The target is glutamate 5-kinase. Its binding site spans an N-terminal helix, several strands and their neighboring loops, where hydrophobic side chains lie among charged and polar ones.

Target sequence: MKQEITQEIKQAFDGDLKDVVKDFTGRRVILSDDDWAVNDTQVLSTINYSGRGVFTGFHAYEIDNKTIMQQDTKLICLQSELTDTPQMNDSINQMKVMNISQDPAGICYFIQLRGTNGD

The starting binder, a helical miniprotein of 76 residues: PSKAELMQQLRELLESFGEELRAIFADILSRGLKVPETPGELSEIFRRHPDIARAVQISSQRFRRRFNELIREYMQ

Here is the predicted structure of the unmutated complex.
């Protein structure tokens, strides 16, 4: 069931949607799992992941320049093509993840992204 | 509707979404704007051209709403 729908979306990404689908990379900075007490200059680890999807935007009247900004984009991607799970405050193509939602079956993510340029 | 009918509706939805987005990119070109190569460039176009942003968002919202409906029907 879920796999059949995933295959149709993959075929669309390779066909009807290929001109609007973009590769992307995600990055998350993680502090080491050391003691809570000590290391504010501590070892950082990073997680990098990749995927592809369609970048869209928000309607102007939804934009309030606090929660949703005009420059914010919405990324639509397949969960199965991601090499890790996106989380709040990740960086995707140098844009900050502001919100993550999904369809009822968990096939796609709908991710709100905010760029550092054009705020 | 049968599973086959739902899958056909999904194919049609994906096709129409692509056609709508390509038409919007054609409109960007027709205005003499550079086609955005990055999401940041796309975001700047939305900021400067609210009617383009509206068109993309309408298409995006219709896709999400219809996609979620199809997924719910397929899951029953």
């Amino acid at each position: 069931m879920k796999q059949e729908i995933t295959q149709e979306i993959k075929q669309a990404f390779d066909g009807d949607l290929k001109d609007v689908v973009k590769d992307f990379t995600g990055r998350r900075v993680i502090l080491s799992d050391d003691d809570w007490a000590v290391n504010d200059t501590q070892v950082l680890s990073t997680i990098n992941y990749s995927g592809r999807g369609v970048f869209t935007g928000f309607h102007a009247y939804e934009i309030d320049n606090k929660t949703i900004m005009q420059q914010d984009t919405k990324l639509i991607c397949l969960q199965s093509e991601l090499t890790d799970t996106p989380q709040m405050n990740d960086s995707i193509n140098q844009m900050k993840v502001m919100n993550i939602s999904q369809d009822p079956a968990g096939i796609c993510y709908f991710i709100q992204l905010r760029g550092t340029n054009g705020d | 509707p049968s599973k086959a009918e739902l899958m056909q509706q999904l194919r049609e939805l994906l096709e129409s979404f692509g056609e709508e987005l390509r038409a919007i990119f054609a409109d960007i070109l027709s205005r003499g704007l550079k086609v955005p190569e990055t999401p940041g460039e796309l975001s700047e176009i939305f900021r400067r051209h609210p009617d383009i942003a509206r068109a993309v968002q309408i298409s995006s919202q219709r896709f999400r709403r219809r996609f979620n409906e199809l997924i719910r029907e397929y899951m029953q």

All structures and binding outcomes here come from computation, not measurement. Each mutant is built on, and compared with, the current lead: the best design up to that point.

## Arg54 and Asn68

It would seem that tyrosine in place of Arg54, together with glutamine in place of Asn68, leaves predicted affinity lower. Arg54, on the binder's third helix, rests against the target's His59, whereas tyrosine finds no lasting partner. Glutamine keeps the asparagine's contacts with target Asp103 and Pro104. The missing histidine contact may be the cost, but either mutation could be responsible.

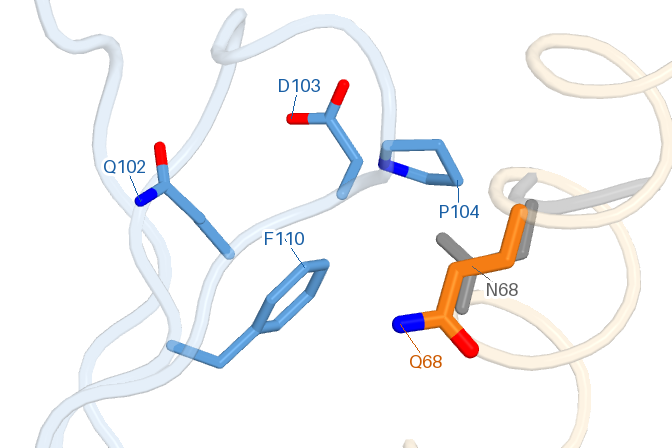
Glutamine (orange) in place of Asn68 (gray), with target residues in blue, including Asp103 and Pro104. Each close-up shows one of several predicted models, with close polar atoms joined by dashes; the text counts only contacts that most of the models share.

## Leu14 and Ile71

With isoleucine in place of Leu14 and asparagine in place of Ile71, binding is predicted to fall sharply. In the lead, Leu14 meets Ile9 and Ala12 on the target's helix, while Ile71 lies against target Ile5, Pro104 and Ala105. The mutant has no reliably modelled placement. Reshaping one hydrophobic contact while making another polar is plausibly too much.

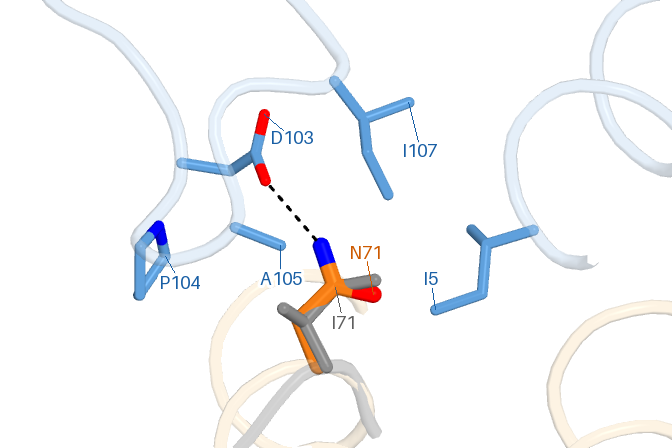
Asparagine in place of Ile71, near target Ile5, Pro104 and Ala105.

## Threonine at 46

Threonine in place of Phe46 undermines the modelled interaction. From the binder's second helix, phenylalanine covers target Thr56 and Gly57, and its backbone hydrogen-bonds to target Gln70. Threonine trades these for contact with target Phe58. Its short side chain probably cannot cover the strand as a broad ring does.

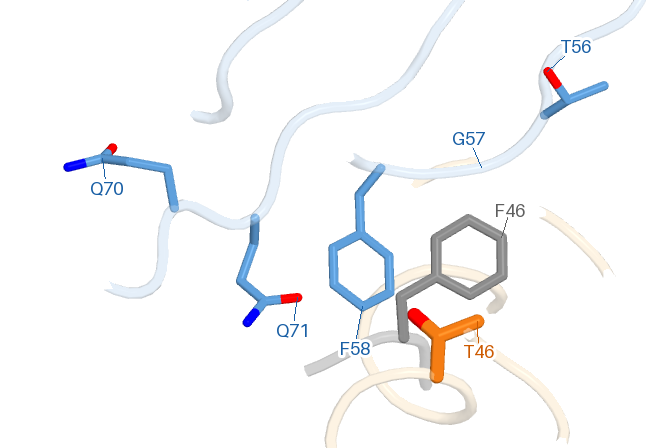
Threonine in place of Phe46, with target Thr56, Gly57, Phe58 and Gln70.

## Leucine at 67

Introduced into this binder, leucine in place of Phe67 is a major setback for predicted binding. The ring reaches from the third helix to the target's Ile5, Ile9, Asp103 and Cys108, bridging helix, loop and strand. With leucine, no dependable complex emerges, which suggests that being hydrophobic is not enough without the ring's size and shape.

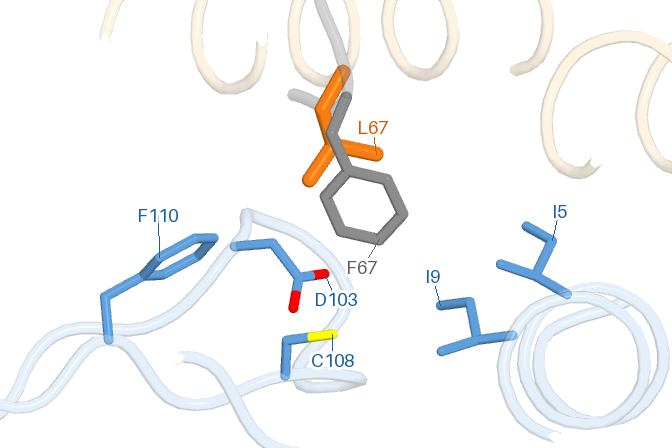
Leucine in place of Phe67, overlaid on the lead's pose among target Ile5, Ile9 and Cys108.

## Glutamate at 67

Glutamate in place of Phe67 is estimated to diminish binding greatly. Again the binder cannot be placed with any certainty. A carboxylate in the ring's position would likely have to shed water beside the target's isoleucines while facing the like charge of its Asp103.

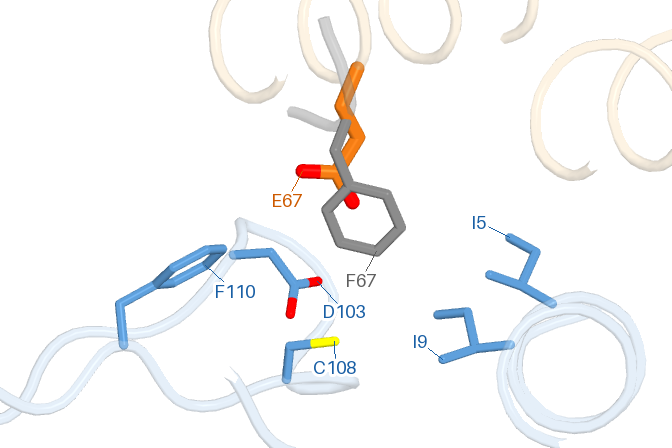
Glutamate in place of Phe67, overlaid on the lead's pose near target Ile5, Ile9 and Asp103.

## Tyrosine at 68

The bottom line on tyrosine in place of Asn68 is poorer predicted binding. Tyrosine retains the contacts with target Asp103 and Pro104, reaches target Phe110 and hydrogen-bonds to the backbone of target Gln102. However, the binder's Arg64 loses its hydrogen bond to target Ser101. The bulky ring may disturb its neighbors more than its new contacts repay.

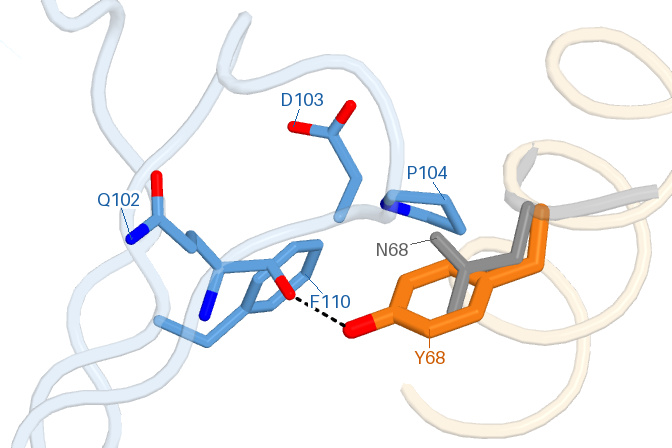
Tyrosine in place of Asn68, with target Gln102, Asp103, Pro104 and Phe110.

## Ile58 and Met75

Glutamine in place of Ile58 and arginine in place of Met75 appear to leave computed affinity far lower. Ile58 only grazes target His59, but Met75, near the binder's C-terminus, lies on target Pro104 and Ala105. Putting a charge on that nonpolar patch is the likelier problem, though a double mutant with no trustworthy pose cannot settle it.

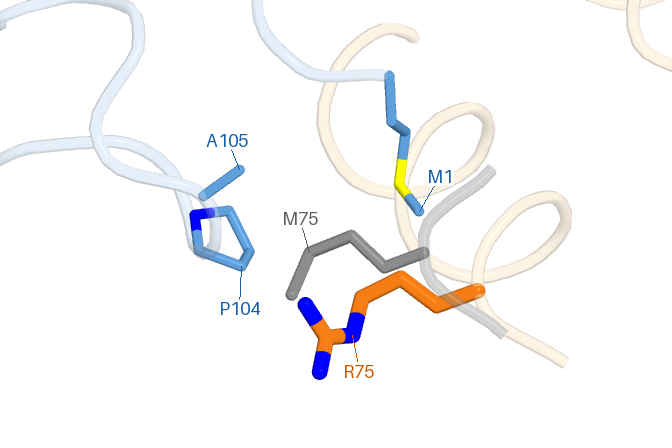
Arginine in place of Met75, overlaid on the lead's pose beside target Met1, Pro104 and Ala105.

## Aspartate at 44

With aspartate in place of Glu44, predicted binding is maintained. This second-helix glutamate has no stable partner on the target, and aspartate keeps the charge while just brushing target Gly118. The mutation is not carried forward.

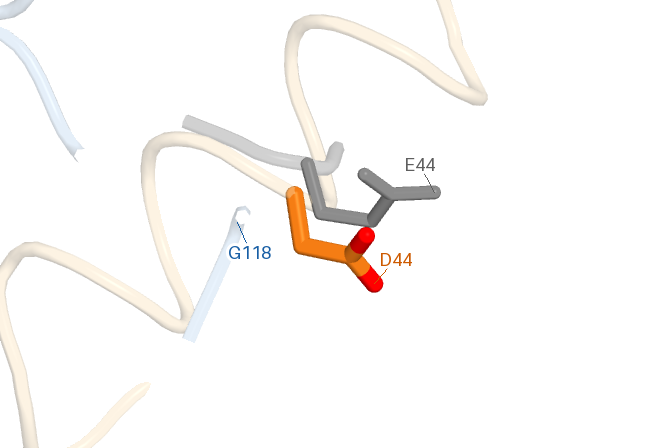
Aspartate in place of Glu44, near target Gly118.

## Leu10 and Ala53

Phenylalanine in place of Leu10, paired with tyrosine in place of Ala53, weakens the computed interaction. Leucine touches target Ile5 and Glu8, and phenylalanine keeps only the former. Where alanine has no regular contact, tyrosine meets the target's Gly57 and hydrogen-bonds to its Gln71 and the backbone of its Phe58. These apparent gains do not explain the decline.

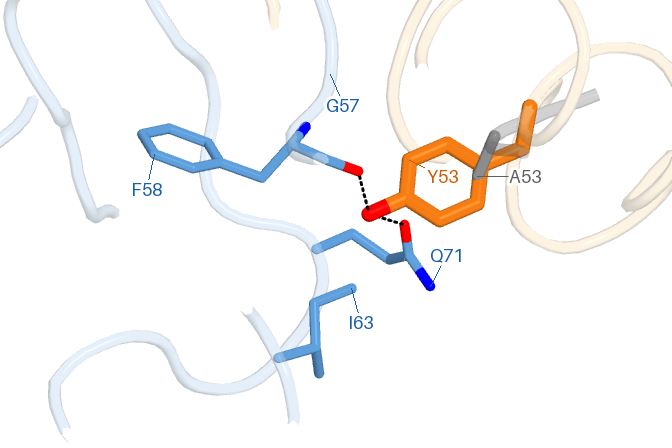
Tyrosine in place of Ala53, with target Gly57, Phe58 and Gln71.

## Glutamine at 25

In this binder, glutamine in place of Phe25 is a predicted improvement. The first-helix phenylalanine leans on target Val20, while glutamine only skims that residue and the adjacent Asp19. Elsewhere, binder Pro39 and Gln61 pick up target Asn93 and His59, respectively, and binder Phe17 loses target Leu17. A polar side chain may suit this edge of the site and let the binder settle differently. This mutant becomes the current lead.

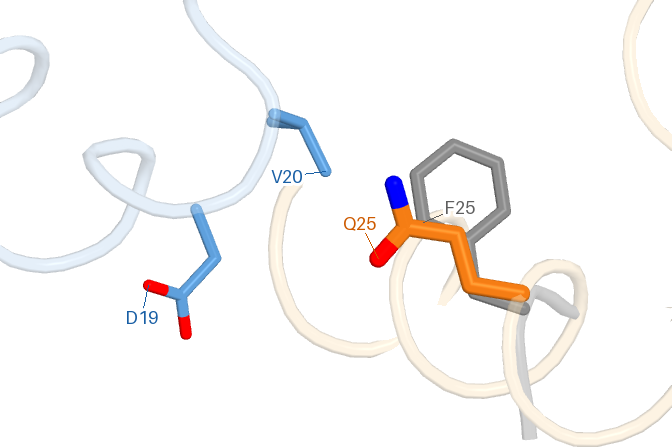
Glutamine in place of Phe25, beside target Asp19 and Val20.

## Threonine at 39

Threonine in place of Pro39 is estimated to leave binding about the same. Both residues sit against target Phe55 and Met95, although threonine misses target Asn93. Small gains and losses elsewhere seem to cancel, and the lead keeps its proline.

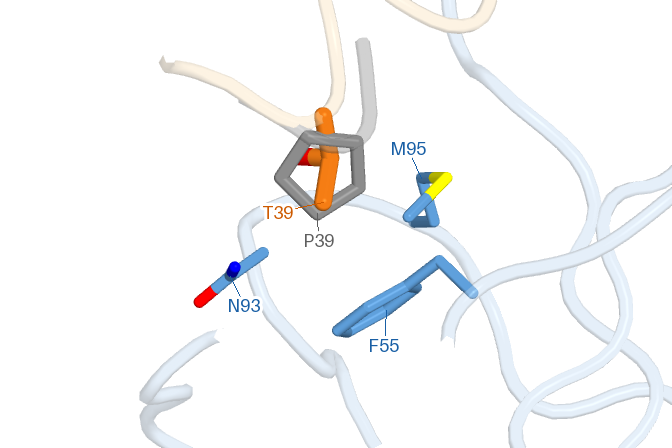
Threonine in place of Pro39, with target Phe55, Asn93 and Met95.

## Asparagine at 22

The verdict on asparagine in place of Arg22 is much poorer predicted binding. Arginine reaches from the first helix to hydrogen-bond with the backbone of target Asp16. In the mutant the binder shifts, leaving asparagine faintly touching target Pro104 and separating binder Phe17 from target Val54. The long arginine may act as a tether that asparagine is too short to replace.

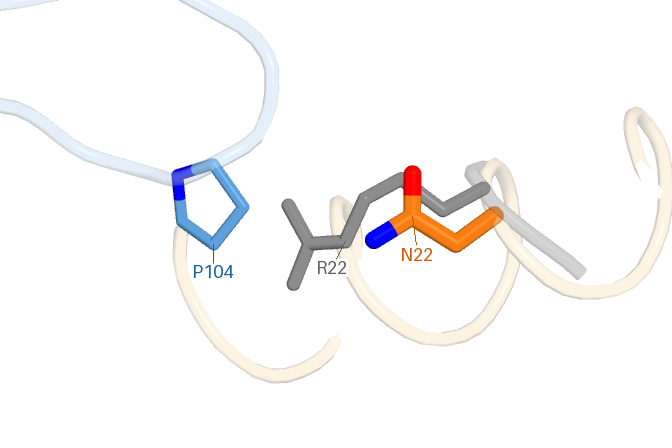
Asparagine in place of Arg22, near target Pro104, with the old binder overlaid on the new pose.

## Alanine at 67

It would seem that alanine in place of Phe67 leaves predicted affinity far lower. A methyl group cannot span the space between the target's Ile5, Ile9 and Cys108, and no convincing complex results. Together with leucine and glutamate, this points to a need for the large aromatic ring.

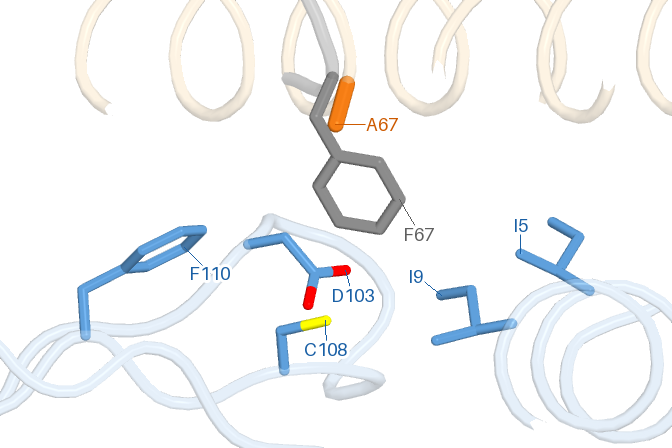
Alanine in place of Phe67, among target Ile5, Ile9, Cys108 and Phe110.

## Glutamine at 64

With glutamine in place of Arg64, binding is expected to be enhanced. The third-helix arginine hydrogen-bonds to target Ser101 and lies on target Phe110, but it holds a positive charge near target Lys74. Glutamine keeps the ring contact and hydrogen-bonds to that lysine, apparently turning repulsion into attraction. It joins Gln25 in the current lead.

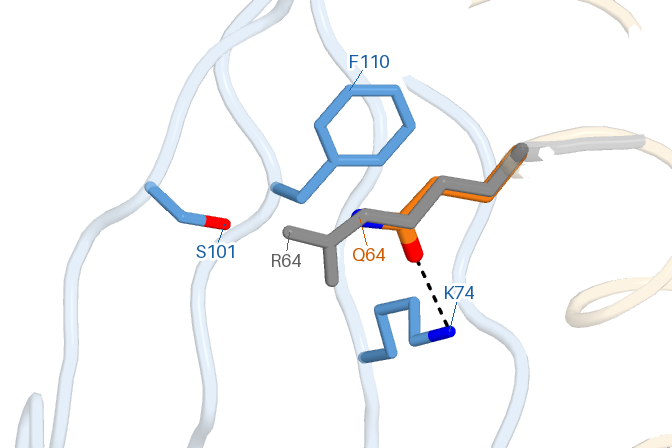
Glutamine in place of Arg64, with target Lys74, Ser101 and Phe110.

## Glu15 and Val56

Arginine in place of Glu15 and alanine in place of Val56 together reinforce the modelled interaction. Glu15 presses against the like-charged Asp16 of the target, which arginine only brushes. Val56 rests on target Thr56, where alanine makes scant contact. Meanwhile, binder Leu21 gains target Val54, and binder Arg47 and Pro50 engage target Gln70, though a few other contacts go. Relief of repulsion is a plausible cause, but the smaller alanine may also help. Both mutations enter the current lead.

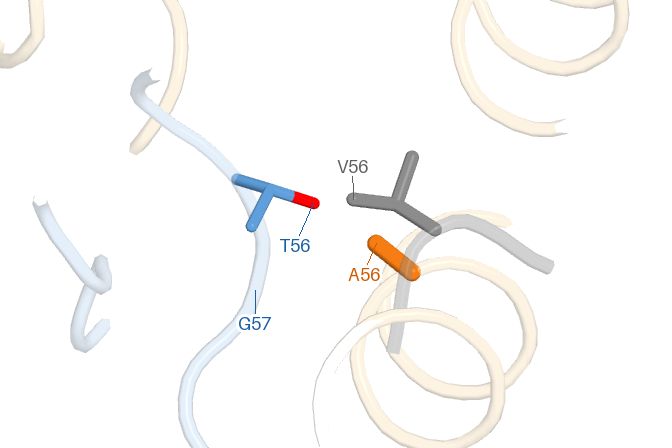
Alanine in place of Val56, beside target Thr56 and Gly57.

## Leu10 and Asn68

Introduced together, valine in place of Leu10 and aspartate in place of Asn68 are neutral for predicted binding. Valine gives up leucine's contact with target Glu8 and hardly reaches target Ile5. Aspartate stays on target Pro104 but loses target Asp103. Compact side chains seem tolerable at these positions, and the lead is unchanged.

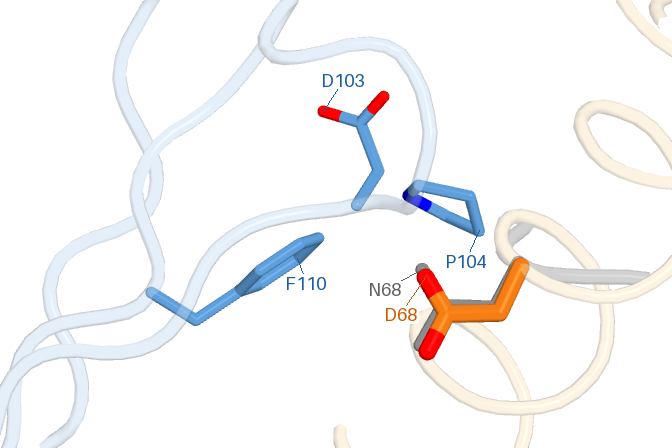
Aspartate in place of Asn68, with target Asp103, Pro104 and Phe110.

## What this target wants

The best design overall carries Arg15, Gln25, Ala56 and Gln64, and is predicted to bind far better than the starting one.

Final sequence: PSKAELMQQLRELLRSFGEELRAIQADILSRGLKVPETPGELSEIFRRHPDIARAAQISSQRFQRRFNELIREYMQ

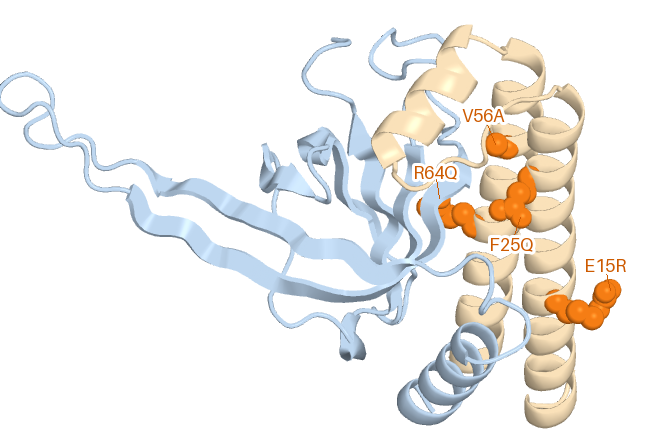
The final complex, with the target pale blue, the binder pale orange and the side chains that differ from the start as orange spheres.

The predictions favor a hydrophobic cluster against the target's N-terminal helix and the loop around its Pro104. At the center is the binder's Phe67, for which none of the smaller or charged replacements will do. Binder Leu14, Ile71 and Met75 also look worth keeping, though the evidence comes from double mutants. Farther along the binder, the predictions favor the Phe46 ring over the target's strand and the long Arg22 reaching the backbone of target Asp16.

Charge appears to matter too. A neutral hydrogen-bond partner at binder position 64 suits target Lys74, and an acid at position 15, beside target Asp16, is probably best avoided. Polar glutamine is preferred to phenylalanine at binder position 25, a small residue fits at 56, and 39 and 44 tolerate modest changes. Extra aromatic bulk, at 68 or at 10 and 53 together, is disfavored even where it adds contacts.